Researcher: The target is a universal stress protein from Latilactobacillus: MADNYQRILVGLDGSTIAQQAFEEAVAVAKRNRAALFIASIVPDNEYASVAVGASMQMIDAETAEAEKRVHEATRYAEEHGVTKVVPIVRVADPRRALAETLPVDYHIDLIMLGITGKGVIQRLLVGSVAQYVSRHATTNVMLVKQRTLQEPVATEEK

The starting design is a 64-residue minibinder: PIARIIVARRDGDRYRAVSRTEVDLDDEDAFARTLQRAALLPGDIVAVPPDPPDDERRALGERA

Computed backbone of the complex, before any changes:
């Protein structure tokens, strides 16, 4: 095979960190002329604690958001020179999907994620998805550190 | 398992390894502590290869 990455999986969960990891994955995919697989996983465990009718509505709403997210990401990647982009939406456990299922199904040779996810204390933690994927994936894993410590507030001082 | 993690930092249009450390991935606290001690800068990448590369240190007069 080539001596660089050819099939790159990146996870999008709607967080700023995941968006930054995705933008980095686009740059890596362009440089390596790799296929970019953009996955947004709707967690299936969150619905067990709500009433059935409400959980179906929440699944539909989150799936629609995930579809929009991967479509916008696909457009971004194509505009930035990635020639093969595959959007993926799944209702599943994000840890297993990103570490095991999707890499096998799509023959992934690199997984890219934000080092943390939503709601993580700012600098000291590796998110549970990132830690699980790092431990269980059979491919290289790259975790991206957020460029800002929190949501952008202003573009510059003064 | 024991993994070698590599911290990479942007240098122009490429990444340069700025540290290499071994960590027991079965010890969740050790992974977090190792990343904390690495003093990650914004935009750094943490690479976790599935097996430590056997010859990252090249015998051809290398410096990593």
């Amino acid at each position: 095979m080539a001596d660089n990455y050819q099939r790159i999986l990146v996870g999008l969960d709607g967080s700023t960190i995941a968006q930054q990891a995705f933008e980095e994955a686009v740059a890596v995919a362009k440089r390596n002329r790799a296929a970019l697989f953009i996955a947004s996983i709707v967690p299936d465990n969150e619905y067990a604690s709500v009433a059935v009718g409400a959980s179906m509505q929440m699944i539909d709403a989150e799936t629609a958001e995930a579809e929009k997210r991967v479509h916008e990401a696909t457009r971004y990647a194509e505009e930035h020179g990635v020639t093969k982009v595959v959007p993926i939406v799944r209702v599943a456990d994000p840890r297993r999907a990103l570490a095991e299922t999707l890499p096998v199904d799509y023959h992934i040779d690199l997984i890219m994620l934000g080092i943390t996810g939503k709601g993580v204390i700012q600098r000291l933690l590796v998110g549970s998805v990132a830690q699980y994927v790092s431990r269980h994936a059979t491919t290289n894993v790259m975790l991206v550190k957020q460029r800002t410590l929190q949501e952008p507030v202003a573009t510059e001082e003064k | 398992p024991i993994a070698r993690i590599i911290v990479a930092r942007r240098d122009g249009d490429r990444y340069r390894a700025v540290s290499r450390t071994e960590v027991d991935l079965d010890d969740e606290d050790a992974f977090a502590r190792t990343l904390q001690r690495a003093a990650l800068l914004p935009g750094d990448i943490v690479a976790v290869p599935p097996d430590p590369p056997d010859d990252e240190r090249r015998a051809l007069g290398e410096r990593a």

How does it sit?

Modeller: Its third strand pairs with a target strand, binder D44, V46 and V48 making backbone hydrogen bonds to target K145, L143 and V141. Its first helix rests against target V126, Q131 and S134, while binder R10 and D26 form salt bridges with target E24 and R135. All structures and binding outcomes here are computed predictions, not measurements.

Researcher: The first trial is D13N/Y15Q. Loop residue D13 grazes target R31, and Y15, in the second strand, hydrogen-bonds to target E24. Does the binder bind better?

Modeller: No, predicted binding is about the same. N13 has no steady contact and Q15 only brushes E24, so the tyrosine's bond seems dispensable. The start remains the reference, the best design so far, on which each trial builds.

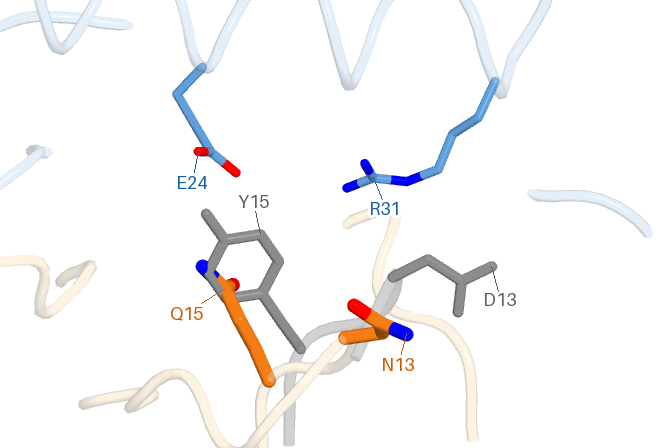
D13N/Y15Q beside target E24 and R31, with old side chains gray, new ones orange and target residues blue. In every panel, a dashed line is a polar contact in that particular model; the description keeps to bonds found in a majority of the models.

Researcher: F31, in the first helix, lies against target V126, Q131 and S134. Does F31E improve complementarity?

Modeller: No, predicted binding worsens greatly, and the binder cannot be placed reliably. Partly burying a charge where the ring sat is probably costly.

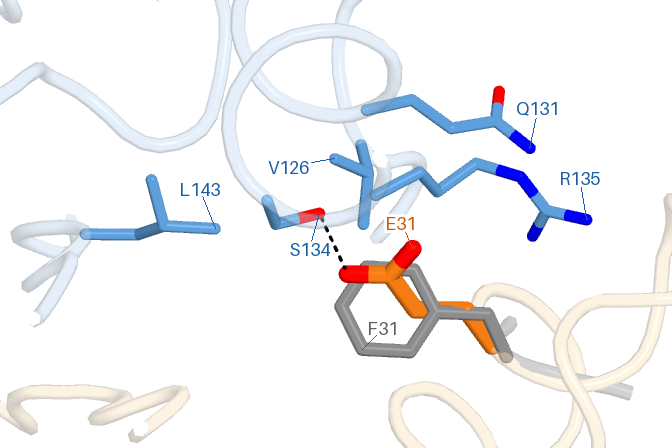
F31E with target V126, Q131 and S134.

Researcher: D26Q/L35K changes the loop residue paired with target R135 and a helix leucine touching target I115 and V126. What happens to the bound state?

Modeller: It is predicted to be strongly destabilised, with no dependable arrangement. Lysine on a hydrophobic patch is a plausible cause, though removing the salt bridge may contribute.

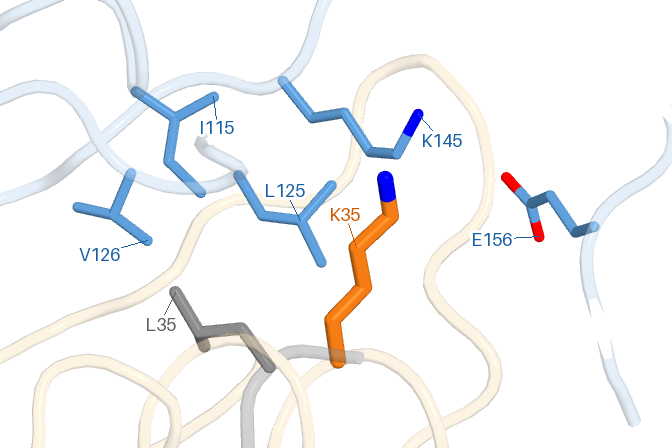
L35K with target I115, L125 and V126.

Researcher: D26Q/V46I repeats that loop change and alters the strand valine bonded to target L143. Is binding less or more avid?

Modeller: Less avid, by prediction. Q26 only skims target R135, while I46 keeps the backbone bond and leans on L143. The lost salt bridge may matter, but neither change is isolated.

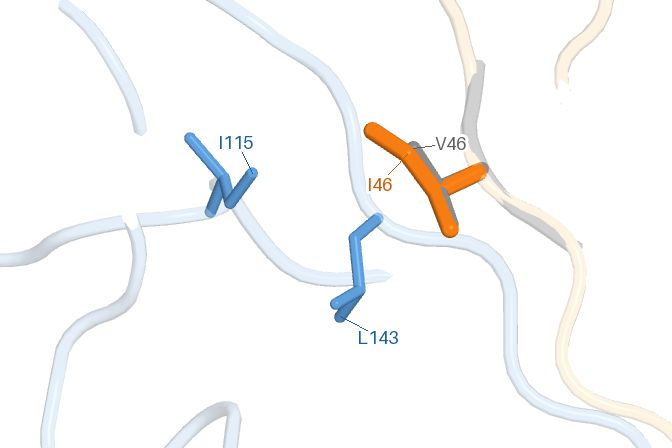
V46I with target I115 and L143.

Researcher: Good or bad for binding: D13N alone, at the edge of target R31?

Modeller: Neither, in the model. The faint contact disappears, suggesting it contributes little.

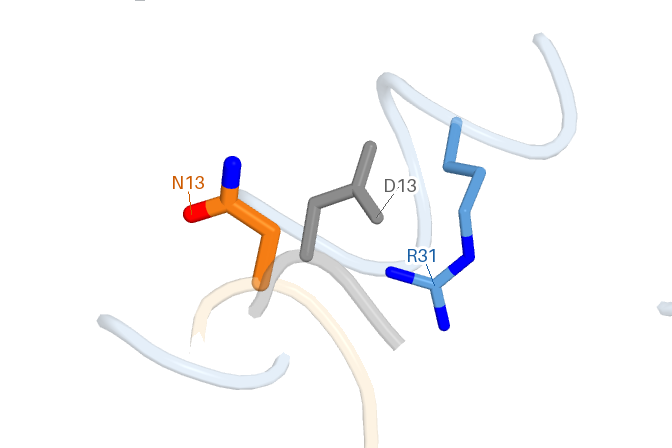
D13N beside target R31.

Researcher: Loop residue L25 rests on target R135, and P49, in the third strand, grazes target N140. Does L25R/P49L bind better?

Modeller: Yes, it is predicted to bind far better and becomes the reference. R25 hydrogen-bonds to the backbone of target R135 and A137, and L49 settles against N140, although binder D26 loses its salt bridge. Arginine may suit the exposed carbonyls where the target helix ends, and removing proline may relax the binder strand. Either could explain the gain.

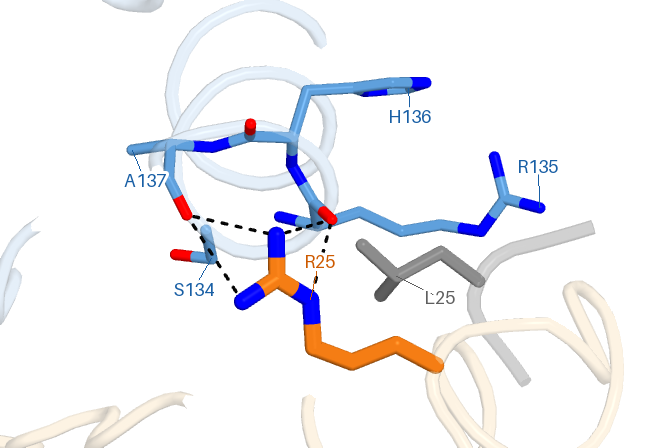
L25R by target R135, H136 and A137, with the old binder laid onto the new pose.

Researcher: A8, in the first strand, has no steady target contact. Does A8R improve the fit?

Modeller: No, predicted binding is essentially unchanged. R8 just reaches target M142, probably too lightly to matter.

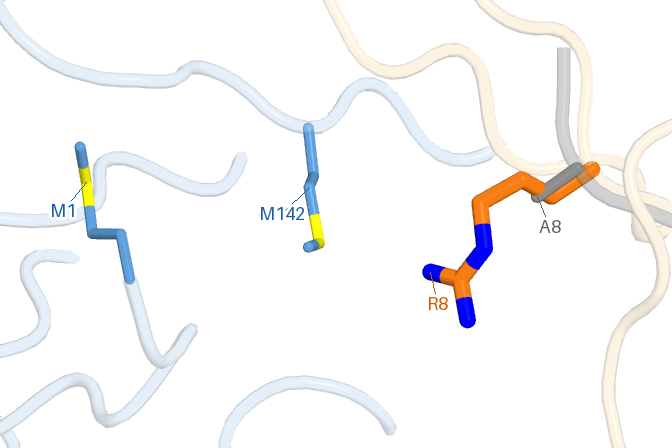
A8R with target M1 and M142.

Researcher: R25S/L49S replaces the new contacts with target R135, A137 and N140. How does the bound state respond?

Modeller: It is modelled as about equally stable. S25 keeps a backbone bond to R135, and S49 hydrogen-bonds to N140. Apparently the earlier gain needs neither arginine nor leucine specifically.

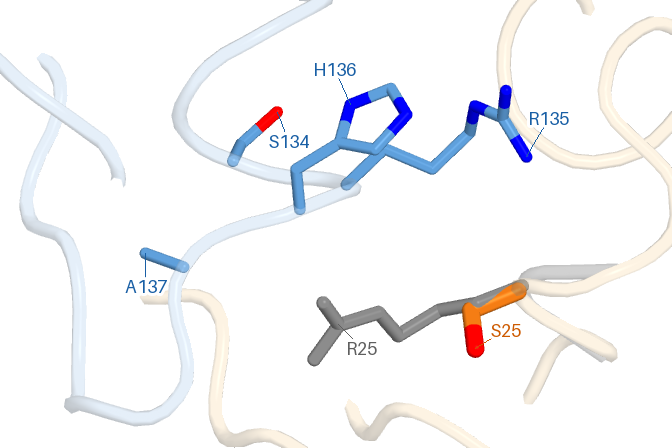
R25S with target R135, H136 and A137.

Researcher: At those same sites, does R25P/L49N bind less or more avidly than the reference?

Modeller: About equally, the model suggests. P25 hardly meets target R135, N49 hydrogen-bonds to target N140, and binder R58 gains contacts with target D3 and Y5. This hints that losing the original P49 or L25 matters more than what replaces them.

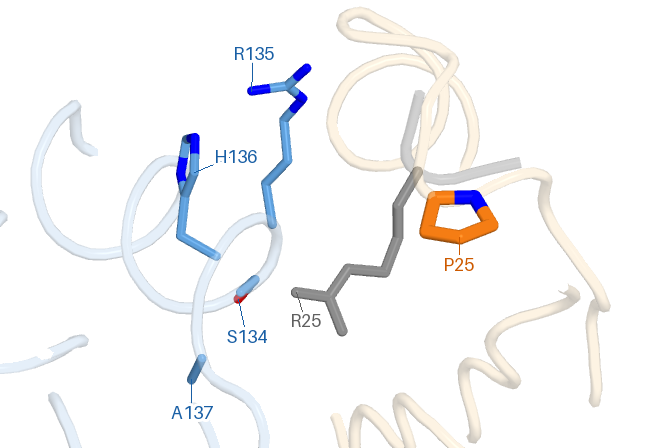
R25P with target R135, H136 and A137.

Researcher: R25D/G43P reverses the charge beside target R135 and replaces a loop glycine bonded to the backbone of target K145 and Q146. Good or bad?

Modeller: Neither, as computed. D25 and P43 keep backbone bonds to R135 and K145 respectively, which may explain the tolerance, though the Q146 bond goes.

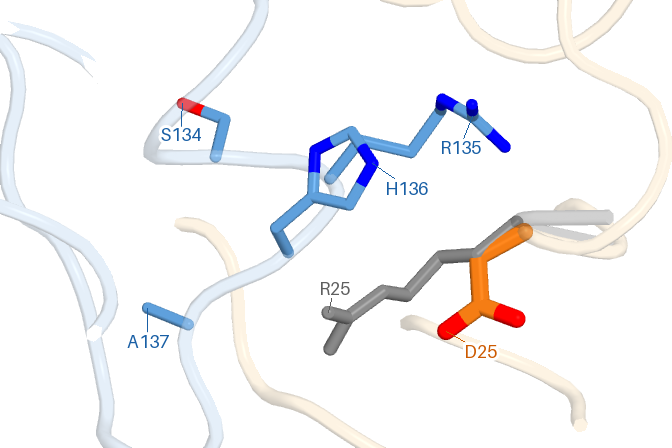
R25D with target R135, H136 and A137.

Researcher: In the first helix, F31 now touches target S134 and R135, and A32 brushes target Q131. Does F31H/A32L bind better?

Modeller: No, predicted binding is about the same. H31 keeps those contacts, and L32 lies against target V126 and Q131. Histidine's ring may stand in for phenylalanine's, or the leucine may offset a loss.

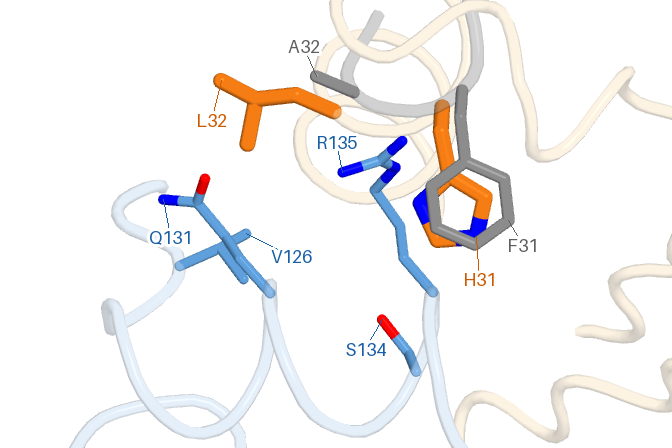
F31H/A32L with target V126, Q131, S134 and R135.

Researcher: Binder D26 now only grazes target R135. Does D26Y improve complementarity?

Modeller: No, modelled binding hardly moves. Y26 makes a backbone bond to R135, while binder Y15 loses hold of target E24. With its salt bridge already gone, the aspartate presumably has little to lose.

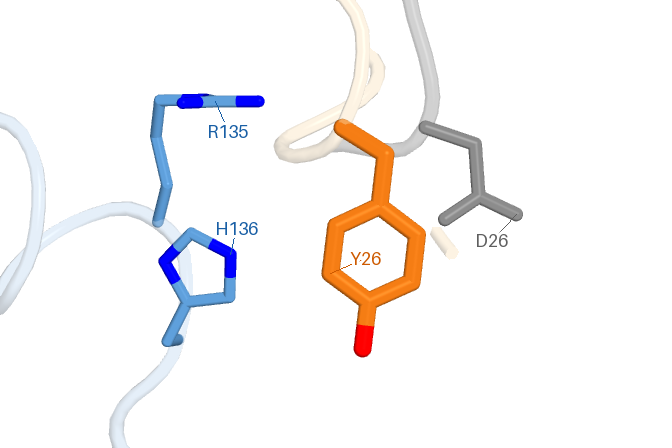
D26Y with target R135 and H136.

Researcher: A59, in the second helix, makes no lasting target contact. How does A59V affect the bound state?

Modeller: It is predicted to be stabilised, and this becomes the reference. V59 makes a backbone hydrogen bond to target Y5, and binder R58 and P50 gain contact with target A2 and N140. Valine may help seat this helix against the target's N-terminal segment.

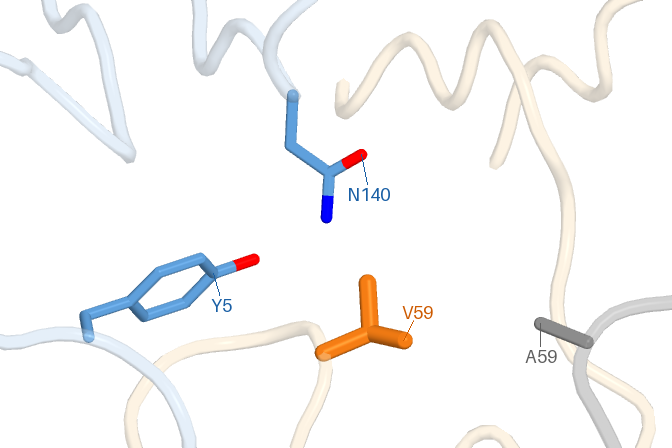
A59V by target Y5 and N140, with the old binder laid onto the new pose.

Researcher: F31W/V46Y enlarges the ring on target S134 and R135 and the strand residue paired with target L143. Less or more avid?

Modeller: About equally avid in the prediction, though the binder shifts. W31 keeps its contacts and hydrogen-bonds to S134, while Y46 trades the L143 backbone bond for contact with target M142. Gains and losses may cancel.

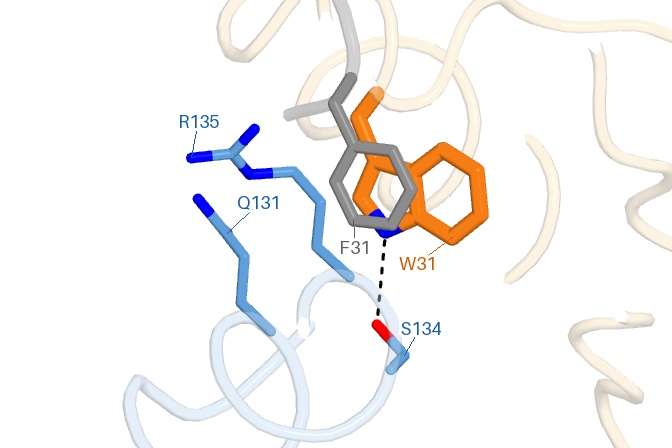
F31W with target Q131, S134 and R135.

Researcher: Binder R25 bonds to the backbone of target S134, R135 and A137, and V46 to that of target L143. Good or bad: R25W/V46F?

Modeller: Bad for predicted binding. W25 stays on R135 but loses arginine's side-chain bonds. F46 keeps its backbone bond and presses on L143, which binder L35 no longer touches. The added bulk may disturb packing, but the blame cannot be divided.

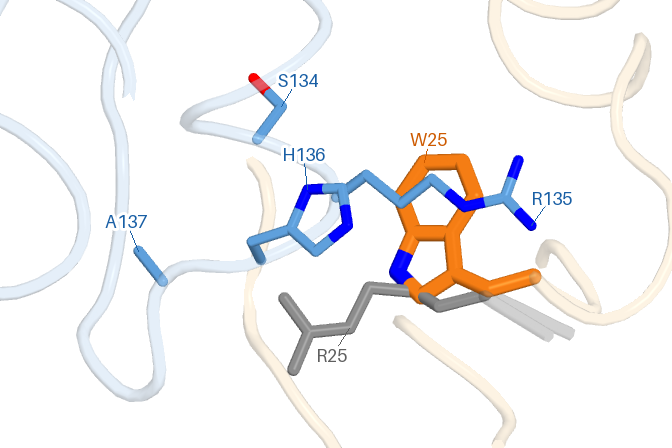
R25W with target S134, R135 and A137.

Researcher: Neither R9, in the first strand, nor loop residue P52 steadily touches the target. Does R9E/P52E bind better?

Modeller: Yes, it is predicted to, and it becomes the reference. Neither glutamate makes a steady contact, and the mixed shifts elsewhere do not explain the gain. A longer-range charge effect is possible.

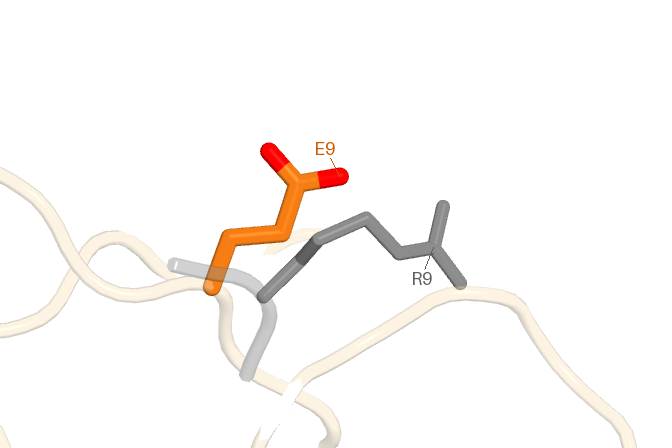
R9E, with no target residue close enough to be drawn.

Researcher: Strand residue Y15 touches target E24 and M142, and R25 bonds to target R135 and A137. Does Y15P/R25D improve the fit?

Modeller: No, predicted binding worsens greatly. P15 merely brushes target R31, and D25 keeps only a backbone bond to R135. Since Y15Q and R25D are tolerated in earlier combinations, proline disrupting the second strand is the likelier cause.

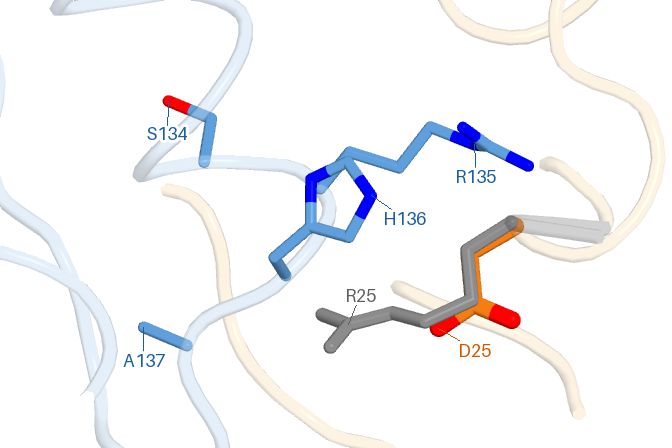
R25D with target R135, H136 and A137.

Researcher: Binder L49 rests on target N140, and loop residue G61 grazes target R31. What does L49D/G61N do to the bound state?

Modeller: The model has it strongly destabilised. D49 touches target T138 and makes a backbone bond to N140, N61 meets target V28, and binder R14 and Y15 lose packing on target R31 and E24. Serine and asparagine are tolerated at 49, so the trouble may be the charge there, or losing glycine's flexibility at 61.

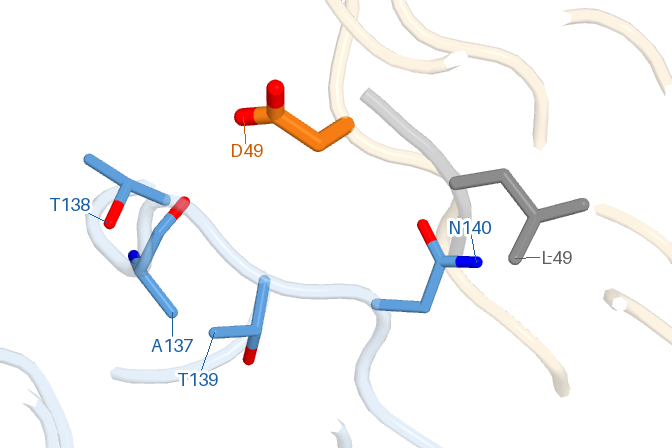
L49D with target T138, T139 and N140.

Researcher: Which design is best overall?

Modeller: The one carrying R9E/L25R/P49L/P52E/A59V, predicted to bind far better than the start, with a confidently modelled interface: PIARIIVAERDGDRYRAVSRTEVDRDDEDAFARTLQRAALLPGDIVAVLPDEPDDERRVLGERA

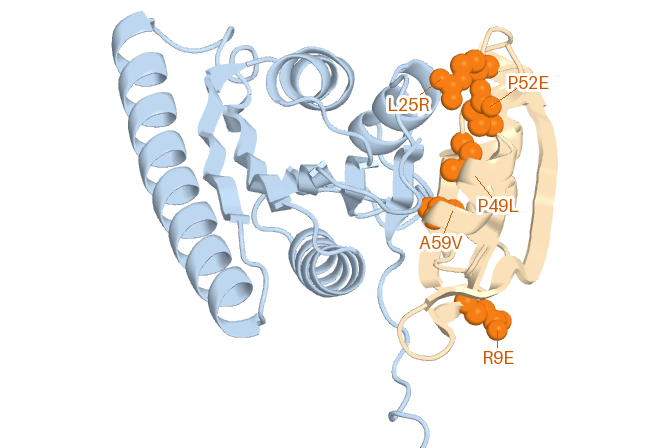
The final complex, with the target pale blue, the binder pale orange and side chains that differ from the start as orange spheres.

Researcher: What does this target want from a binder?

Modeller: The predictions favor a strand whose positions 44, 46 and 48 pair with the backbone of target K145, L143 and V141, with hydrophobic I45 over target M142 and V144. Valine suffices at 46, where no variant with a larger residue gains anything. In the first helix, they favor a ring at 31 against target S134 and R135, and leucine at 35 on target V126 and L143. Valine at 59 extends the interface to target Y5.

The pairs R25/L49 and E9/E52 are also favored, although 25 and 49 accept several smaller residues. The predictions argue against glutamate at 31 and, less certainly because the changes come in pairs, against lysine at 35, proline at 15, aspartate at 49 with asparagine at 61, and bulky aromatics at 25 and 46 together.